# Designing a minibinder against a Paenibacillus metal uptake regulator

A tryptophan, the largest of the amino acids, sat in a loop of our target, just ahead of a serine and a proline. The target was the Fe2+/Zn2+ uptake regulation protein from Paenibacillus, and its partner was a minibinder of 94 residues.

Target sequence: MIGGIPLTKRQSIVLSMLKRTWSPTTAIDIYTALHKENRHVSLSTIYLSLKLFVKEGWVEEIDGEGSSKYYVVNGESLIGA

Starting binder: SSEEEASLFSPEELREMAEFGVEKIIRLVGEGEKGLSEKERERLIRIIVNKAKKNRRLREAVIEVIKEVLRERRKELSEEAIKKLEEVLKELEQ

A model of the two together, with the target as the first chain:
């Protein structure tokens, strides 16, 4: 429970989607894209996954106007893995 | 390197990535991303274009998708979206 390193199956699904989209994406965009592939991951799981990925440096969080948050893979560390 | 990263994806996967990126640009130009200022939408578009430039295979896939969109979907696009896509195409082809 302290600083989990291994990804759950659902966290791995979210990361894989982020790697393929590569562009700034909201959590809702991720949810919608996964739904189109019949991969149902809850929004809460997506948010928790994104929090982990940002903490680990795999994903960058970009603040938008208002309360919007965008997420984009760190190209050098993640797209190459 | 970015070139080696592109080799991890099949041509079909690269095409899907390019389609997603171009559609995002179109939405950022239009009202599909409501709640963002013009400056913030331009900033997000710049991030997309810069990432496409770093990977040659992705860059070429994005070029192909933009050309197809301008050829096949022009009637679906606003004049602003058409102009932005033409600008991005010129930049990527430099």
């Amino acid at each position: 429970m302290i600083g989990g390193i291994p990804l759950t199956k659902r966290q791995s699904i979210v990361l894989s989607m982020l790697k393929r989209t590569w562009s700034p994406t909201t959590a809702i965009d991720i949810y919608t894209a996964l739904h189109k592939e019949n991969r149902h991951v809850s929004l809460s799981t997506i948010y928790l996954s994104l929090k982990l990925f940002v903490k680990e440096g795999w994903v960058e969080e970009i603040d938008g106007e208002g309360s919007s948050k965008y997420y984009v893979v760190n190209g050098e560390s993640l797209i190459g893995a | 390197s970015s070139e080696e990263e592109a080799s991890l994806f099949s041509p079909e996967e690269l095409r899907e990535m390019a389609e997603f990126g171009v559609e995002k640009i179109i939405r950022l130009v239009g009202e599909g991303e409501k709640g963002l200022s013009e400056k913030e939408r331009e900033r997000l578009i710049r991030i997309i274009v810069n990432k496409a430039k770093k990977n040659r295979r992705l860059r070429e896939a994005v070029i192909e998708v933009i050309k197809e969109v301008l050829r096949e979907r022009r009637k679906e696009l606003s004049e602003e979206a058409i102009k932005k896509l033409e600008e991005v195409l010129k930049e990527l082809e430099q």

Every structure and every change in binding described here came from computation, and none was measured at the bench. At each step, a script made one or two swaps in the best binder so far, which I'll call the reference. The starting design had no reliable placement on the target.

## The tryptophan loop and the target's tail

We began with Phe9Tyr, and predicted affinity increased. The binder now settled into a defined position, with Tyr9 grazing target Lys19, Leu78, Ile79 and Ala81. Such light contacts hardly explained what the added hydroxyl did, but this became the reference.

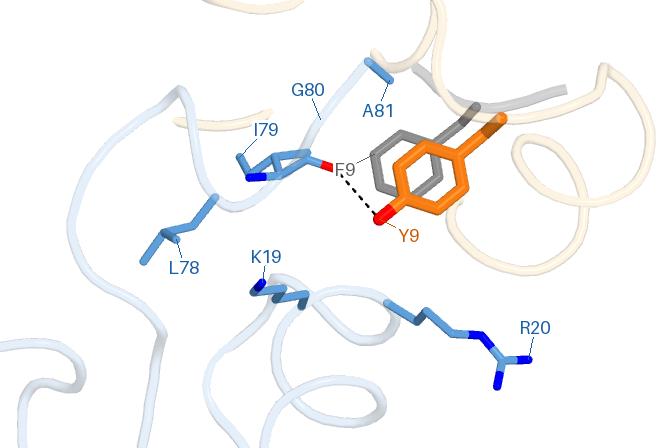
Phe9Tyr near target Lys19 and Leu78 to Ala81, with the old side chain gray, the new one orange and target residues blue. Dashes in these pictures mark polar contacts in a single prediction; the discussion ignores those that don't recur across predictions.

Leu8Thr/Met17Trp brought a large predicted loss, and the binder could no longer be placed reliably. Binder Leu8 had lacked a steady contact, whereas Met17 had rested against target Arg20 and Trp22, its backbone hydrogen-bonded to Trp22. That made position 17 the likelier cause, though the pair could not prove it.

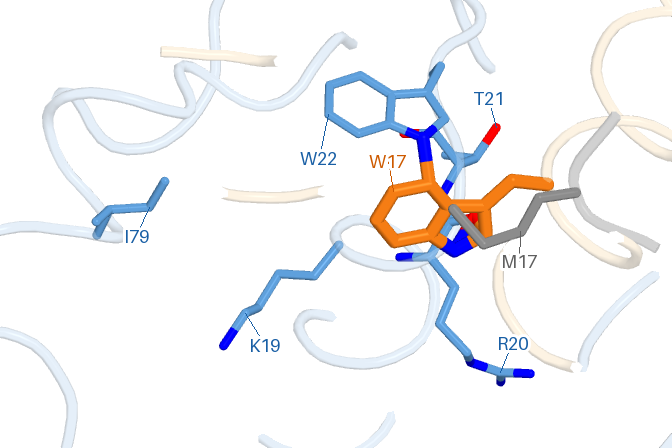
Met17Trp beside target Arg20, Thr21 and Trp22.

With Ile48Val, predicted binding stayed about level, and isoleucine remained. The shorter valine kept target Trp22 but let go of Ser23 and Pro24. Contacts came and went elsewhere, and a new salt bridge from binder Glu16 to target Arg20 may have helped balance the losses.

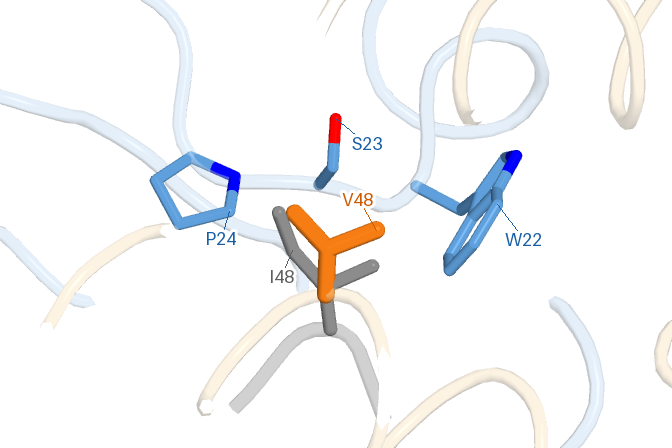
Ile48Val against target Trp22, Ser23 and Pro24.

## Target Asp29 and the strands around Tyr70

Arg27Glu was predicted to impair binding. The binder's arginine had formed a salt bridge with target Asp29, and glutamate found no steady partner. Reversing the charge presumably removed a useful attraction.

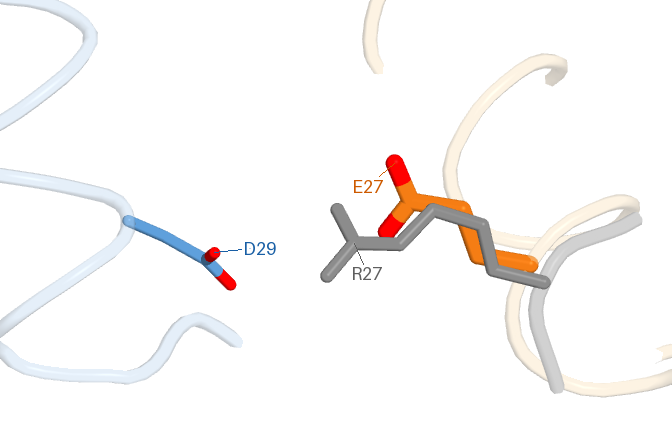
Arg27Glu and target Asp29.

Next came Leu36Phe, for which predicted affinity decreased. Leucine in this binder loop had leaned on target Tyr70. The ring reached Gly64, Ser68 and Lys69 as well, but binder Glu40 lost its contact with Gly64. A larger side chain could evidently touch more of the target without fitting it better.

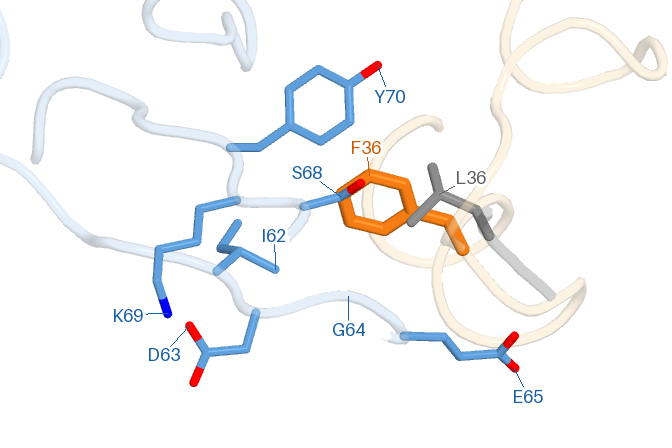
Leu36Phe among target Gly64, Ser68, Lys69 and Tyr70.

Predicted affinity fell steeply with Leu44Val/Val62Met, and no dependable complex emerged. Binder Leu44 had nestled among target Pro24, Ile62 and Tyr70, while binder Val62 had met Trp22. Shortening the first might have left a gap and lengthening the second might have caused crowding, but their effects could not be separated.

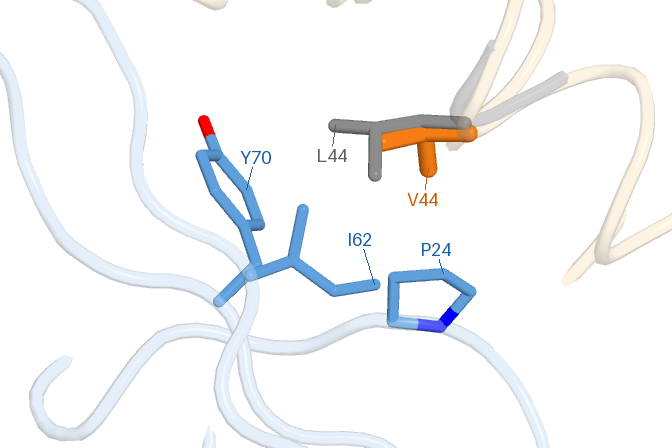
Leu44Val, laid onto the earlier design's pose, with target Pro24, Ile62 and Tyr70.

Glu40Ile gave a predicted gain and was carried forward. The glutamate had touched target Gly64 and hydrogen-bonded to the backbone of Glu65, but this put two negative charges close together. Isoleucine only brushed Asp63 and Gly64, so relief of repulsion was a plausible explanation. Nearby, binder Leu36 reached Gly64, Ser37 gained a hydrogen bond to Glu65, and Arg43 formed a salt bridge with target Glu60.

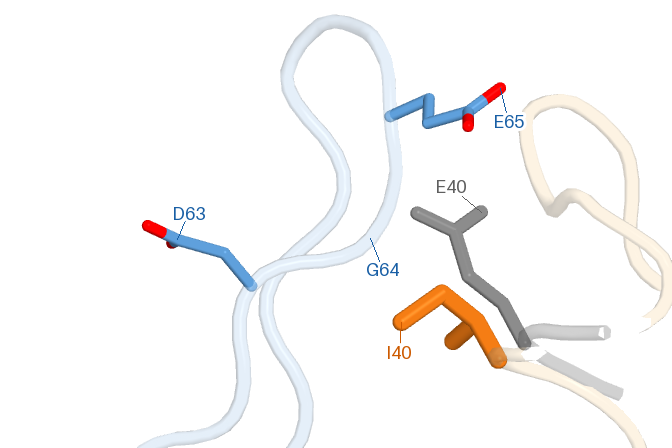
Glu40Ile beside target Asp63, Gly64 and Glu65.

Arg43Lys left predicted affinity essentially unchanged and was not kept. Lysine gave up the salt bridge to target Glu60 and only skimmed Ile62, where arginine had packed. Apparently those contacts were worth little.

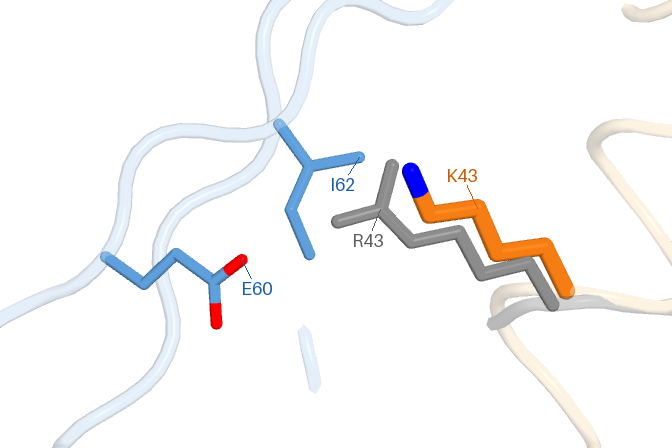
Arg43Lys with target Glu60 and Ile62.

Ile40Lys was predicted to impair binding severely. In place of isoleucine's faint contacts, lysine made a hydrogen bond to the backbone of target Asp63. You might have expected a positive charge to suit this acidic loop, and the contacts did not explain why it failed. One possibility was the cost of drawing a charged group partly out of water.

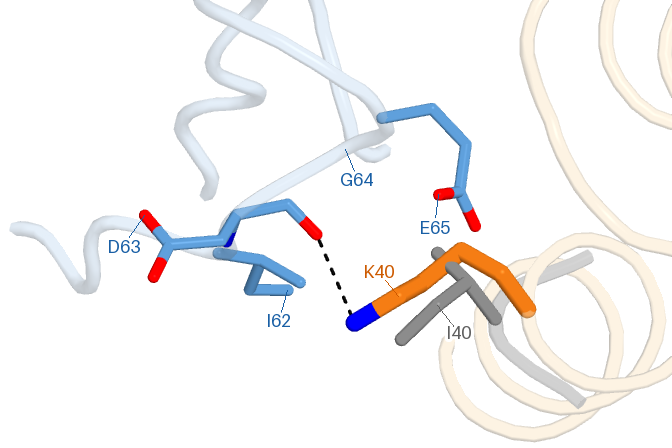
Ile40Lys along target Ile62 to Glu65.

## Target Trp22 and the surface around it

Met17Trp, now on its own, produced a large predicted loss and left the binder without a credible position. Methionine had been lying against target Arg20, Trp22 and Leu78, with its backbone hydrogen bond to Trp22. A rigid double ring probably could not fit where that flexible chain had.

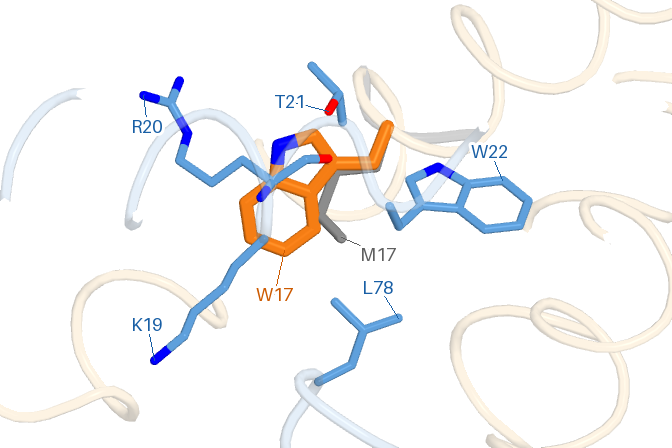
Met17Trp, laid onto the earlier design's pose, near target Arg20, Trp22 and Leu78.

The following step, Phe20Met/Ser37Met, decreased predicted affinity. Binder Phe20 had covered target Thr21, Ser23 and Thr25, of which methionine kept only Thr21, and position 37 traded its hydrogen bond to target Glu65 for packing. The binder also shifted, losing its Lys24 salt bridge to Asp29 and its Glu33 hydrogen bond to Tyr70. New contacts, including a salt bridge from binder Arg41 to Glu65, seemingly fell short of compensating. Either swap could have been responsible.

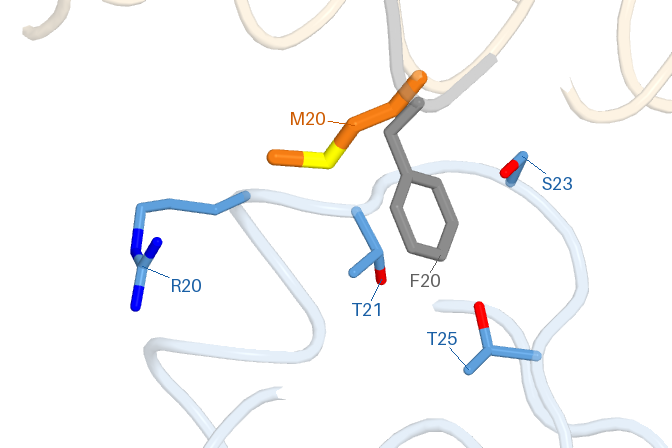
Phe20Met over target Thr21, Ser23 and Thr25.

For Ile48Lys, the predicted loss was large, and the binder's placement became uncertain. Isoleucine had fitted against target Trp22, Ser23 and Pro24. Since valine had been tolerated, this spot seemed to need a nonpolar side chain more than an exact size.

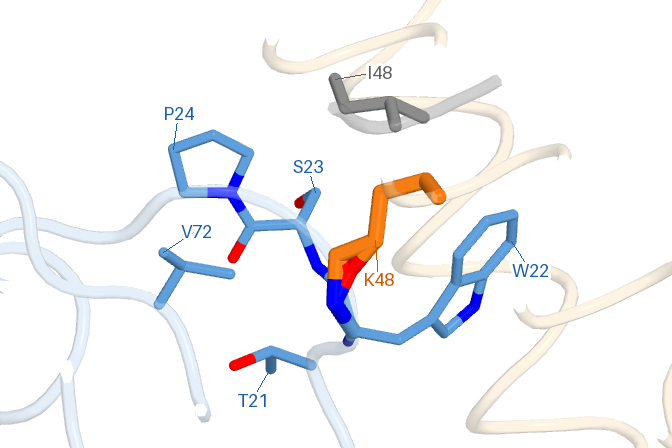
Ile48Lys facing target Trp22, Ser23, Pro24 and Val72.

Met17Ile sharply decreased predicted affinity. No trustworthy arrangement replaced methionine's contacts with target Arg20, Trp22 and Leu78. Isoleucine offered similar size and greasiness but branched close to the backbone. Taken with the tryptophan result, this suggested a need for a slender, flexible chain.

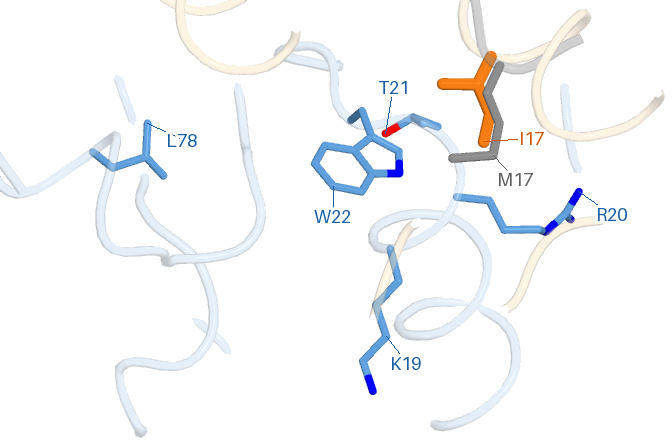
Met17Ile near target Arg20, Trp22 and Leu78.

Leu36Pro/Ile47Met was predicted to impair binding greatly. Proline kept target Tyr70 but lost Gly64, and binder position 47 moved from target Pro24 to Ile62. Among other changes, the hydrogen bond from binder Glu33 to Tyr70 disappeared. Proline may have distorted the binder's loop, although neither swap was tested alone.

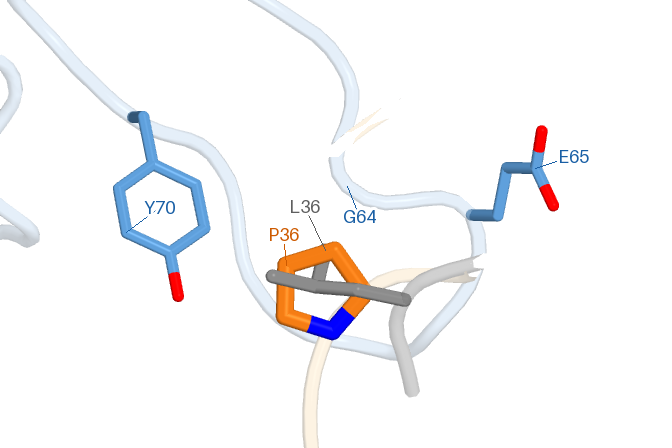
Leu36Pro with target Gly64, Glu65 and Tyr70.

## From target Val72 to the tail

A predicted loss followed Lys51Leu. The binder's lysine had done two jobs, laying its carbon chain against target Trp22 and Val72 and hydrogen-bonding to the backbone of Val73. Leucine retained only Trp22, so both the reach and the polar tip probably mattered.

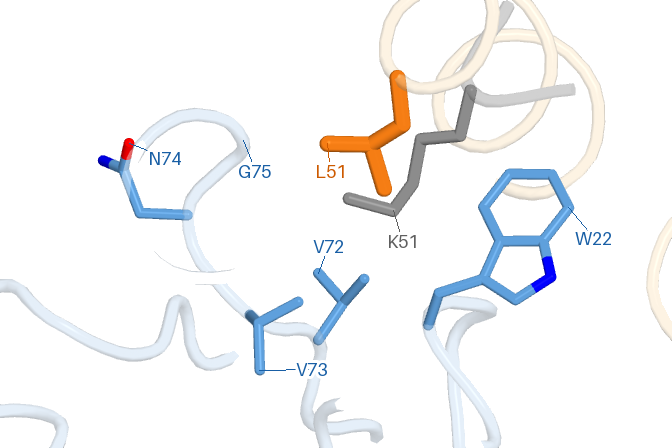
Lys51Leu beside target Trp22, Val72 and Val73.

Leu8Tyr/Asn55Phe was predicted to improve binding, and both swaps entered the reference. Binder Asn55 had scarcely reached target Leu78, whereas phenylalanine lay against Gly75, Leu78 and Ala81. Position 8 lost its contact with target Ile79. Meanwhile, binder Tyr9 gained a hydrogen bond to the backbone of Ser77 and, along with Leu14, closed on Ala81. Nonpolar packing around the target's tail was a likely explanation, though the credit belonged to the pair.

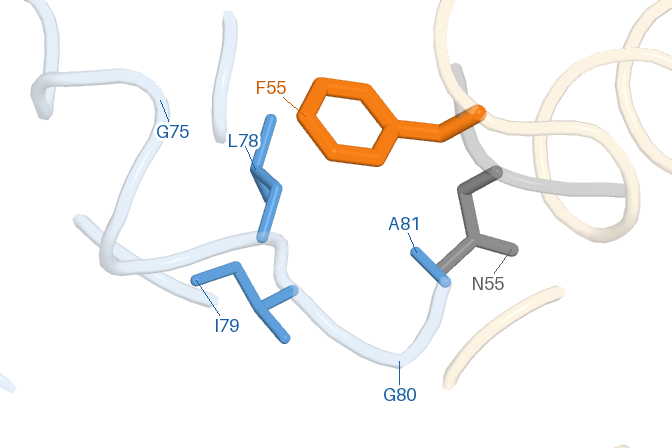
Asn55Phe with target Gly75 and Leu78 to Ala81.

## Target Ile62, Tyr70 and the acidic loop

Tried on this reference, Arg43Lys made no appreciable difference to predicted binding, so arginine stayed. The salt bridge to target Glu60 had already gone, and either side chain merely grazed target Ile62.

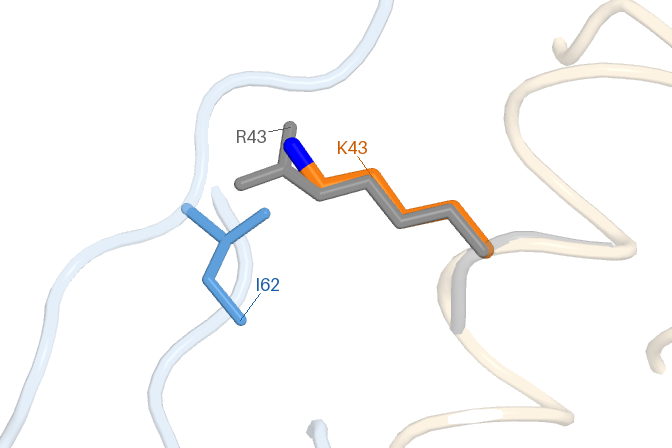
Arg43Lys next to target Ile62.

With Ile40Tyr, predicted affinity increased, and the swap was kept. Isoleucine had by then been resting on target Glu65. Tyrosine spread across Asp63, Gly64, Glu65 and Tyr70 and hydrogen-bonded to the backbone of Asp63, while binder Lys24 picked up target Ser23. Lysine at position 40 had bonded to that backbone too, so tyrosine's advantage probably lay in its broad, uncharged ring.

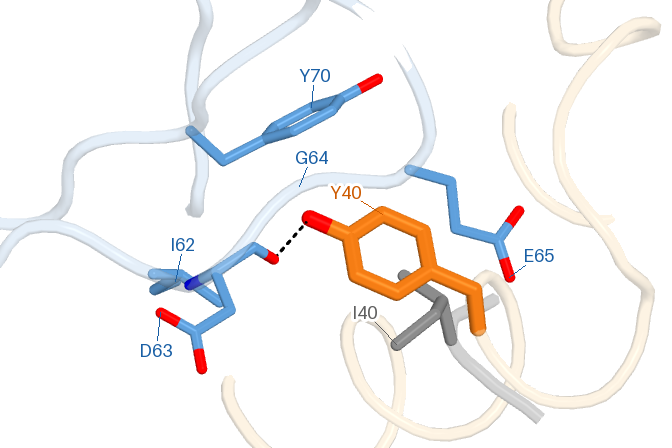
Ile40Tyr against target Asp63, Gly64, Glu65 and Tyr70.

Glu33Ile led to a large predicted loss. Glutamate had hydrogen-bonded to target Tyr70, which isoleucine hardly touched. Binder Tyr40 also lost its packing against Asp63, and binder Val62 parted from Trp22. The hydrogen bond may therefore have helped hold the wider interface in register.

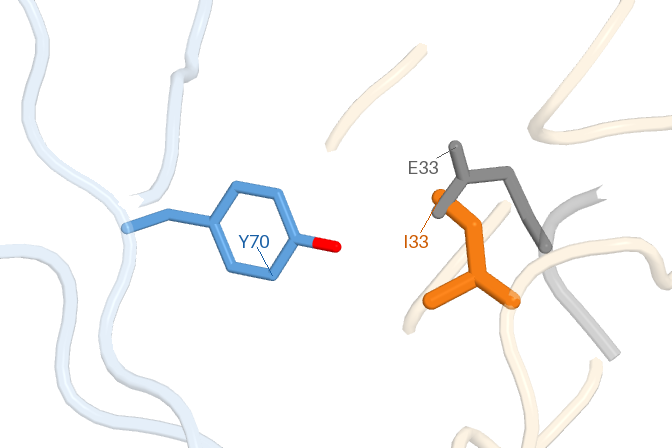
Glu33Ile and target Tyr70.

## The interface as a whole

The best design was the reference left by Ile40Tyr. Relative to the start it carried Leu8Tyr/Phe9Tyr/Glu40Tyr/Asn55Phe, with a large predicted gain and a confidently modelled interface.

Final binder: SSEEEASYYSPEELREMAEFGVEKIIRLVGEGEKGLSEKYRERLIRIIVNKAKKFRRLREAVIEVIKEVLRERRKELSEEAIKKLEEVLKELEQ

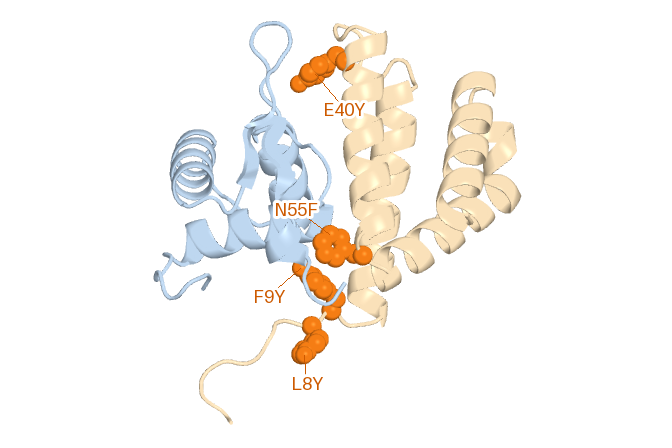
The final complex, with the target pale blue, the binder pale orange and side chains that differ from the start as orange spheres.

So what did this target want? The predictions favored a close nonpolar fit around its Trp22, supplied by binder Met17, Ile48, Leu58, Val62 and the stem of Lys51. Position 17 preferred methionine, position 48 accepted isoleucine or valine, and position 51 did better with a long side chain able to bond to the target's backbone.

Around the target's strands and acidic loop, they favored an uncharged ring at binder position 40, leucine at 36 and a hydrogen-bond partner for Tyr70 at 33. Arginine was preferred at 27, near target Asp29, while 43 took arginine or lysine. At the target's tail, they favored binder Tyr9. Support for binder Phe55 there, and for Phe20, Ser37, Leu44, Ile47 and Val62 elsewhere, came only from contacts and paired swaps.

The predictions argued against tryptophan or isoleucine at binder position 17, a charge of either sign at 40, lysine at 48, phenylalanine at 36, and purely nonpolar replacements at 33 or 51.